User: The target is the Holliday junction resolvase RecU from Clostridia.

Target sequence: MGNRGRALEDLLEAAFDSDSETCMFRQSNRIVLLRDGRAFPQKGAPVDFVGVVRGVPVVVECKETKANRLPLNKSRFPENEITALQRFSDSGGSSFVVAAFWKHNRIAVFSFRTFKGLMSYRKSVYPEDADVVFPVSKVKKITEVFQLHDNISRQRRNS

Starting minibinder: MREIVRSFMRKIESRPPDERERFASGLIHALEFLRSSNGGVNDDDVEEFKAFVARVVRRDRRRR

Folding the sequences together gives this model.
């Protein structure tokens, strides 16, 4: 519980904070802590990060796995998360799923367009399915990739 | 959610003047998304930030 989804979020938060042209707000800090020390995630918040990455309005949902693949089941990707990513894209923003594959030491960046397409016929995704993949040690590169895929996304939506 | 608004304001101030308007547009988009998505942002937060942006843009145009 404590490190699942949060280890990647911690890495991304540090990367975003280190870039002067980026301003991302981390929603997962809204965990409700009861007086007896129990913690559970705050529902209602749609995504893990929202803001601007080097001029691009971006939302990010973080996932991580210790397996070879990331399952696309409803418990990992509840409808409210998918709806939120879609709504941000529909309003002109750029939505992403960022997945850590710890076993392979990889961070995989999926644009929502790519991710939604994969969800339509796949039960799982691998790092090779992503738009961009880099080693965990290069996580600071995350601030450089959203602009590239935003441009590609906008070109393809030009109809 | 005053922390998000103040954080966004600091980021706007840290940008070169010729970049502030576009950067601010993206942050307004983010705040409006959070307002509509039960993200802890209310109407006053969004209006406060928009007012700040308007002041900064007016100031920057006079100094150019």
């Amino acid at each position: 519980m404590g490190n699942r989804g949060r280890a990647l979020e911690d890495l991304l938060e540090a990367a975003f904070d280190s870039d002067s042209e980026t301003c991302m707000f981390r929603q997962s800090n809204r965990i409700v802590l009861l007086r007896d020390g129990r913690a559970f995630p705050q529902k209602g918040a749609p995504v893990d990060f929202v803001g601007v990455v080097r001029g691009v309005p971006v939302v990010v949902e973080c996932k991580e796995t210790k397996a070879n693949r990331l399952p696309l089941n409803k418990s990992r990707f509840p409808e409210n998360e998918i709806t939120a990513l879609q709504r941000f894209s529909d309003s002109g923003g750029s939505s992403f799923v960022v997945a850590a594959f710890w076993k392979h030491n990889r961070i995989a960046v999926f644009s929502f367009r790519t991710f939604k397409g994969l969800m339509s016929y796949r039960k799982s995704v691998y790092p090779e399915d992503a738009d961009v993949v880099f080693p965990v040690s290069k996580v600071k590169k995350i601030t450089e990739v959203f602009q590239l895929h935003d441009n590609i996304s906008r070109q393809r939506r030009n109809s | 959610m005053r922390e998000i608004v103040r954080s966004f304001m600091r980021k706007i101030e840290s940008r070169p003047p010729d970049e502030r308007e576009r950067f601010a547009s993206g942050l307004i988009h983010a705040l409006e998304f959070l307002r509509s998505s039960n993200g802890g942002v209310n109407d006053d937060d969004v209006e406060e930030f928009k007012a700040f942006v308007a002041r900064v843009v007016r100031r920057d145009r006079r100094r150019r």

Every structure and effect discussed here comes from a computed model of the interface rather than from measurement.

In the binder, Met1 rests on target Phe25, and Gly26 in the second helix grazes target Val52 and Pro57. What's the binding outcome of Met1→Asn/Gly26→Ala?

Expert: No meaningful shift is predicted, so the starting design remains the parent for further swaps. Asn1 has no steady contact, while Ala26 packs against target Val52 and Pro57. A small loss and a small gain may cancel, or neither may matter.

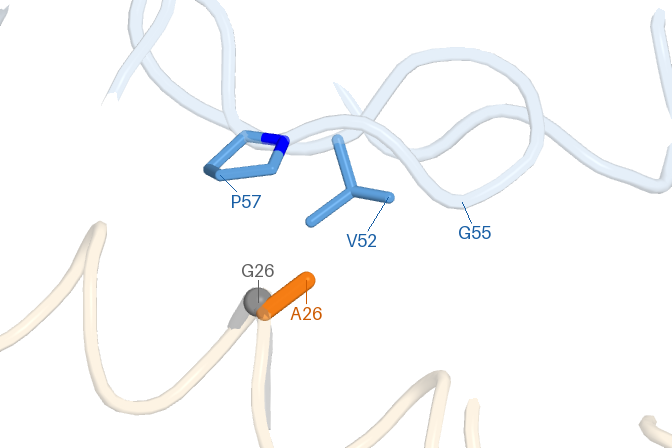
Gly26→Ala near target Val52, Gly55 and Pro57, with the old side chain gray, the new one orange and target residues blue. Dashes in these pictures mark polar contacts in a single prediction; some don't hold up in repeat predictions, and the text doesn't count them.

User: Binder Leu27, in the second helix, sits against target Cys23 and Val52. How does Leu27→Met affect recognition?

Expert: Predicted recognition improves, and this design becomes the parent. Met27 keeps only the Val52 contact, but binder Ser7 now meets target Phe25, and binder Arg15 forms a salt bridge with target Glu21. Flexible methionine may let the neighboring helix settle differently.

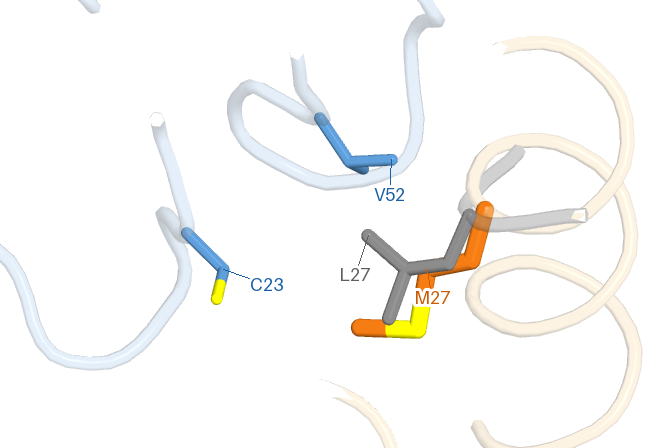
Leu27→Met beside target Cys23 and Val52.

User: Binder Gly26 brushes target Val52, Gly55 and Pro57, and one turn along, Ala30 touches target Gly51. True or false: Gly26→Ser/Ala30→Val would outperform the parent.

Expert: True in the predictions, and both swaps carry forward. Ser26 packs on target Val52 and Pro57 and hydrogen-bonds to the Gly55 backbone, while Val30 reaches Pro57 as well as Gly51. The slightly larger side chains probably fill spare room, though their contributions can't be separated.

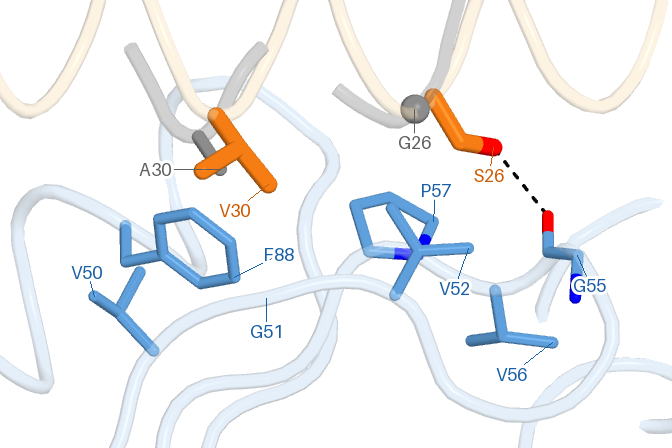
Gly26→Ser/Ala30→Val with target Gly51, Val52, Gly55 and Pro57.

User: Arg15, in the loop after the binder's first helix, has that salt bridge to target Glu21. What does Arg15→Leu do to affinity?

Expert: Predicted affinity holds steady, and the parent stays. Leu15 makes no lasting contact, but binder Glu19 also stops sitting near the like-charged target Glu21. Either the bridge is worth little or relieved repulsion offsets its loss.

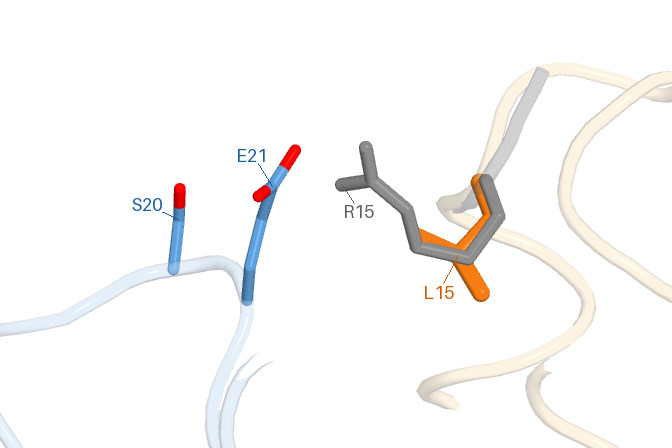
Arg15→Leu near target Ser20 and Glu21.

User: Binder Ile4, early in the first helix, leans on target Phe25, while loop residue Val41 has no steady partner. What's the verdict on Ile4→Pro/Val41→Ile?

Expert: Indifferent: no real change is predicted, and neither swap is kept. Pro4 still meets target Phe25, and Ile41 also lacks a partner. Proline is often tolerated near a helix's start, where its missing backbone NH costs little.

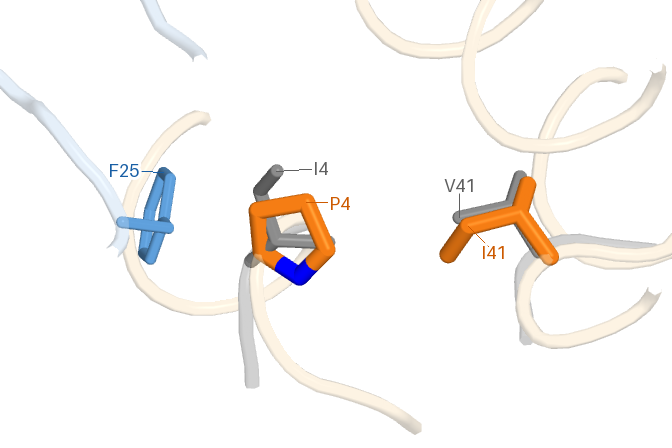
Ile4→Pro/Val41→Ile, with target Phe25.

User: Phe8, in the binder's first helix, lies against target Cys23 and Phe25. Would Phe8→Tyr compromise the hold?

Expert: Yes, the predicted hold is far weaker, so the parent stands. Tyr8 touches the same residues, so contacts alone don't explain it. The added hydroxyl may be costly to bury on this nonpolar patch.

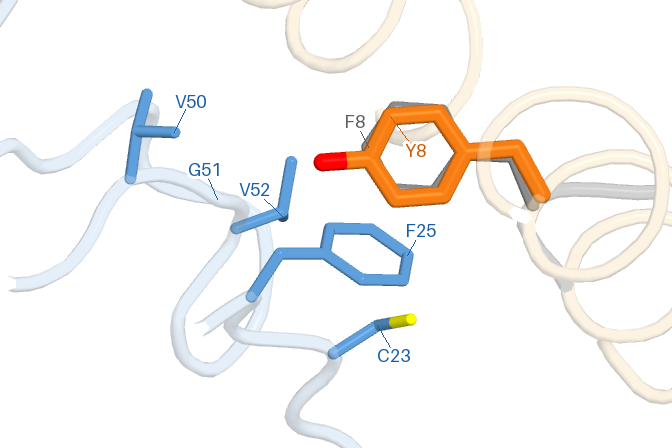
Phe8→Tyr with target Cys23, Phe25 and Val52.

User: What's the outcome of Phe8→Tyr/Gly40→Ser, which changes that same ring and a binder loop glycine with no steady contact?

Expert: A large predicted reduction, and the design is dropped. Tyr8 still lies on target Cys23 and Phe25, and Ser40 only skims target Arg30. Tyrosine alone did similar damage, so it is the likely cause.

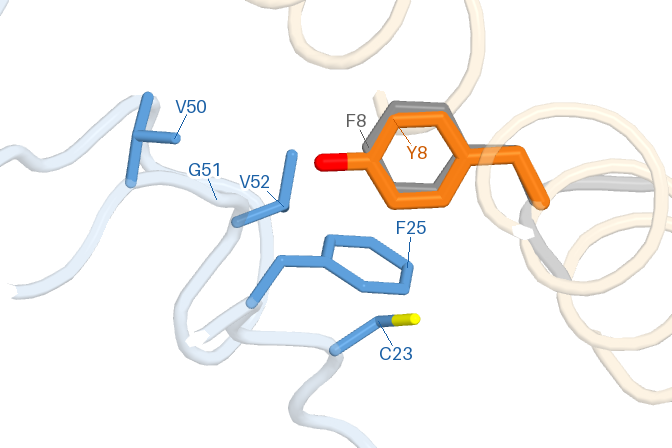
Phe8→Tyr against target Cys23, Phe25 and Val52.

User: Binder His29, in the second helix, contacts target Pro57, Phe88 and Gly92 and hydrogen-bonds to Ser91. Ile4 still touches target Phe25. How does Ile4→Pro/His29→Val affect recognition?

Expert: Recognition improves in the model, making this the new parent. Pro4 stays on target Phe25, and Val29 keeps Pro57 and Phe88 but gives up Ser91 and Gly92. Binder Phe8 gains target Val52, and binder Phe33 gains target Ala84. A compact nonpolar residue at 29 may allow closer seating. Pro4 appeared in a neutral design earlier, which hints at Val29, but neither swap is tested alone.

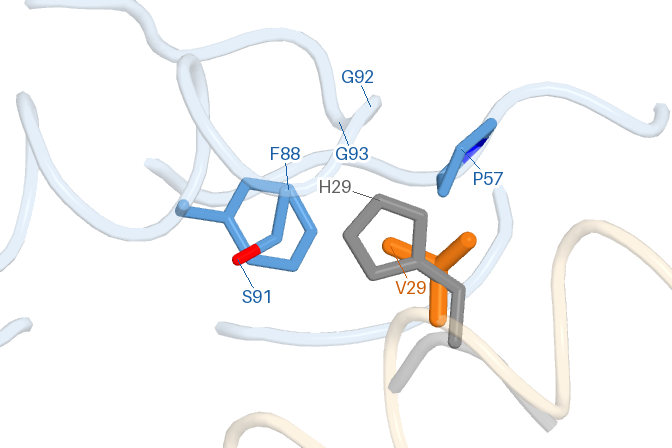
His29→Val near target Pro57, Phe88, Ser91 and Gly92.

User: Ser7, in the binder's first helix, touches target Phe25. True or false: Ser7→Lys would beat the parent.

Expert: False, the two are predicted to tie, so Ser7 stays. Lys7 reaches target Cys23 as well as Phe25, but the extra contact apparently adds little.

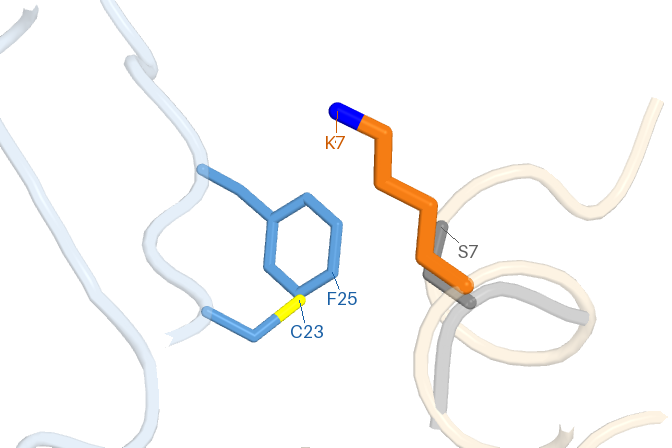
Ser7→Lys beside target Cys23 and Phe25.

User: Binder Val30 nestles among target Val50, Gly51, Pro57 and Phe88, and Leu34, a turn later, touches Val50. What does Val30→Leu/Leu34→Phe do to affinity?

Expert: It sharply lowers predicted affinity, and the parent is retained. The model finds no reliable placement for the binder, so new contacts can't be read. Both side chains grow, and crowding is plausible, especially at the enclosed position 30.

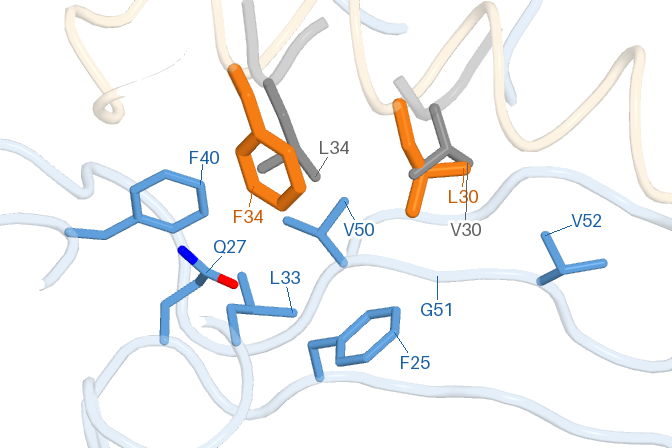
Val30→Leu/Leu34→Phe with target Phe25, Gln27, Val50, Gly51 and Val52.

User: Binder Pro4 touches target Phe25, and Phe23 in the second helix covers target Val52, Arg54 and Gly55. What's the verdict on Pro4→Phe/Phe23→Arg?

Expert: Unfavorable: predicted binding is weaker, and neither swap is adopted. Phe4 still meets target Phe25, while Arg23 trades the ring's packing for a salt bridge with target Glu21. That may be a poor exchange, although Phe4 could share the blame.

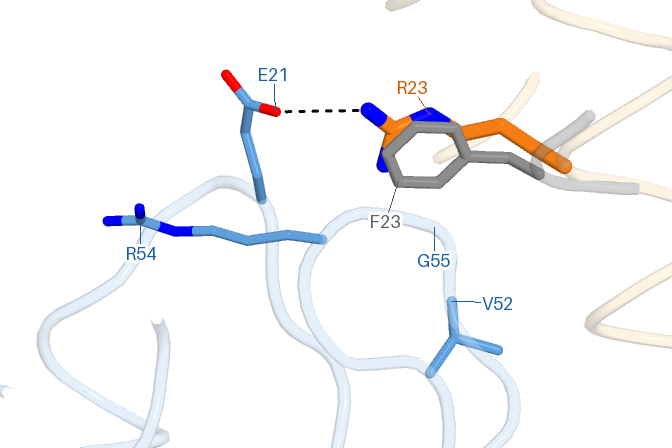
Phe23→Arg among target Glu21, Val52, Arg54 and Gly55.

User: Binder Met27 now only grazes target Val52, while Phe33, further along that helix, fits among target Ala45, Val50, Val59, Ala84 and Phe88. Would Met27→Thr/Phe33→Leu compromise the hold?

Expert: Yes, severely in the predictions, so the parent stays. Thr27 still grazes Val52, but Leu33 touches only target Phe88 and Ser91. The binder shifts, and its Val29 loses target Phe88. Leucine probably can't fill the ring's pocket, though threonine, a poor helix former, may contribute.

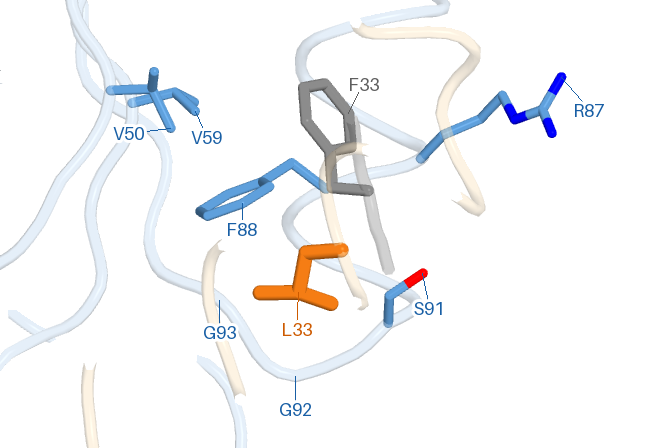
Phe33→Leu with target Val50, Val59, Phe88 and Ser91.

User: The binder's loop residue Gly40 now just brushes target Arg30. What's the outcome of Gly40→Ser alone?

Expert: No meaningful predicted shift, and it isn't kept. Ser40 has no steady contact, though binder Met27 sits closer to target Val52. This supports blaming Tyr8 for the earlier pair's loss.

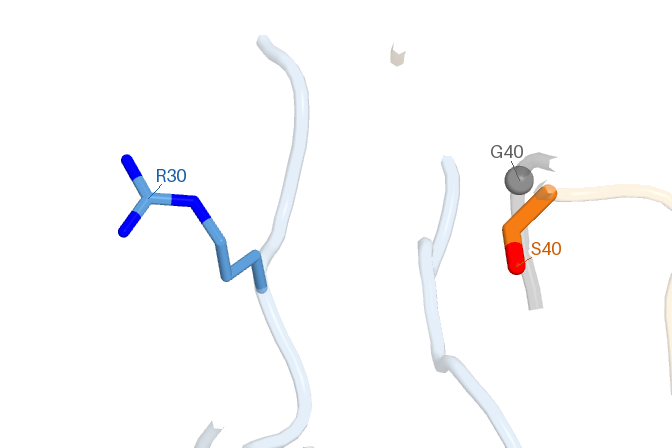
Gly40→Ser near target Arg30.

User: Binder Phe8 spans target Cys23, Phe25 and Val52, and Ser26 packs on target Val52 and Pro57 while bonding to the Gly55 backbone. How does Phe8→Leu/Ser26→Gly affect recognition?

Expert: Predicted recognition suffers greatly, leaving the parent in place. Leu8 hardly reaches Cys23, and Gly26 loses the hydrogen bond and most of the packing. Binder Pro4 and Ser7 leave target Phe25, and a new salt bridge from binder Arg22 to target Asp150 doesn't rescue the design. Both helices seem to lose support, so neither swap can be singled out.

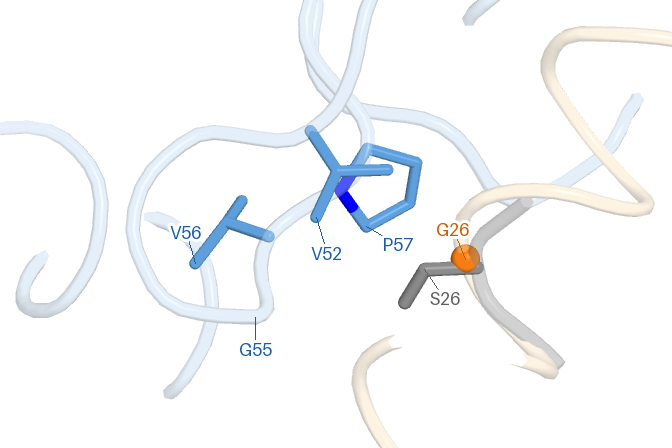
Ser26→Gly beside target Val52, Gly55 and Pro57.

User: In this parent, Phe8 touches target Val52 as well as Cys23 and Phe25. True or false: Phe8→Tyr would outperform it.

Expert: False, it is predicted to underperform, though less severely than before, and Phe8 stays. Tyr8 keeps Cys23 and Phe25 and hydrogen-bonds to the Cys23 backbone, but loses Val52. The bond apparently doesn't repay the cost of a polar group here.

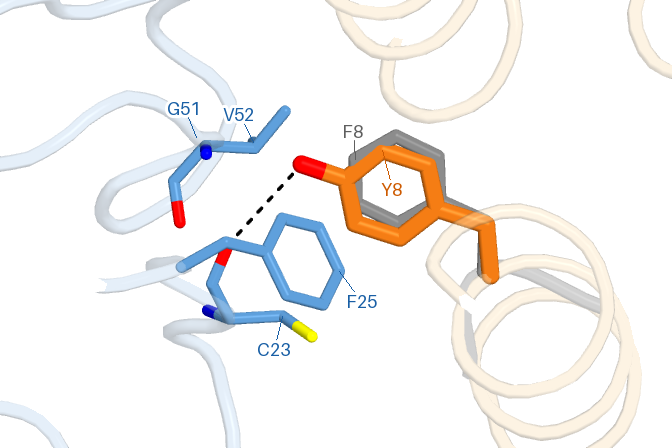
Phe8→Tyr with target Cys23, Phe25, Gly51 and Val52.

User: Binder Phe23 covers target Val52, Arg54 and Gly55, and Leu34 touches target Val50. What does Phe23→Tyr/Leu34→Phe do to affinity?

Expert: Nothing meaningful in the predictions, so the parent remains. Tyr23 keeps its packing and hydrogen-bonds to the backbones of target Glu21 and Gly55, while Phe34 adds target Phe25 and Gln27. Possibly offsetting this, binder Phe33 loses target Val59 and Ala84, and binder Ser37 loses its bond to target Arg87. Since Phe34 is tolerated here, Leu30 looks the likelier cause of the earlier collapse.

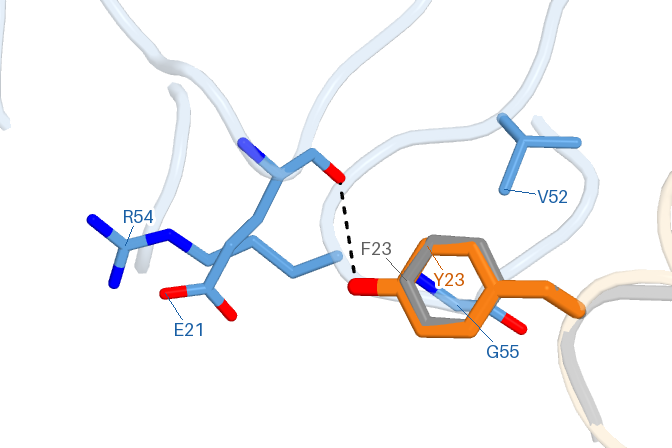
Phe23→Tyr among target Glu21, Val52, Arg54 and Gly55.

User: Which design is best overall?

Expert: The one carrying Ile4→Pro/Gly26→Ser/Leu27→Met/His29→Val/Ala30→Val. It is predicted to bind far better than the start, with a confidently modelled interface.

Its sequence: MREPVRSFMRKIESRPPDERERFASSMIVVLEFLRSSNGGVNDDDVEEFKAFVARVVRRDRRRR

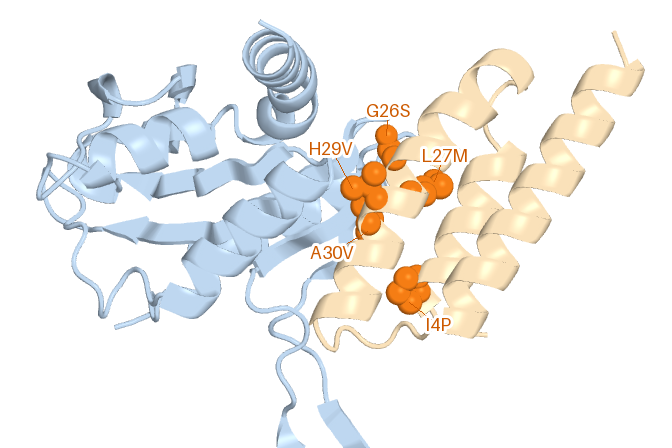
The final complex, with the target pale blue, the binder pale orange and side chains that differ from the start as orange spheres.

User: What does this target want from a binder?

Expert: The predictions favor close nonpolar packing on the target's strands and the helix bearing Phe88. The apparent anchors are binder Phe8, on target Cys23, Phe25 and Val52, and binder Phe33, in the pocket around target Val50, Val59 and Phe88.

Between them, the favored binder has an aromatic ring at 23, a serine at 26 that bonds to the target's Gly55 backbone, flexible methionine at 27, and compact valines at 29 and 30 against target Pro57 and Phe88. Much of this evidence comes from paired swaps. Binder positions 7, 15 and 40 tolerate the changes tried, and 34 can take leucine or, alongside Tyr23, phenylalanine.

The predictions argue most clearly against tyrosine at 8 and, more tentatively, against shrinking either anchor, enlarging Val30 or trading the ring at 23 for a charge. Extra hydrogen bonds and salt bridges don't appear to make up for lost packing.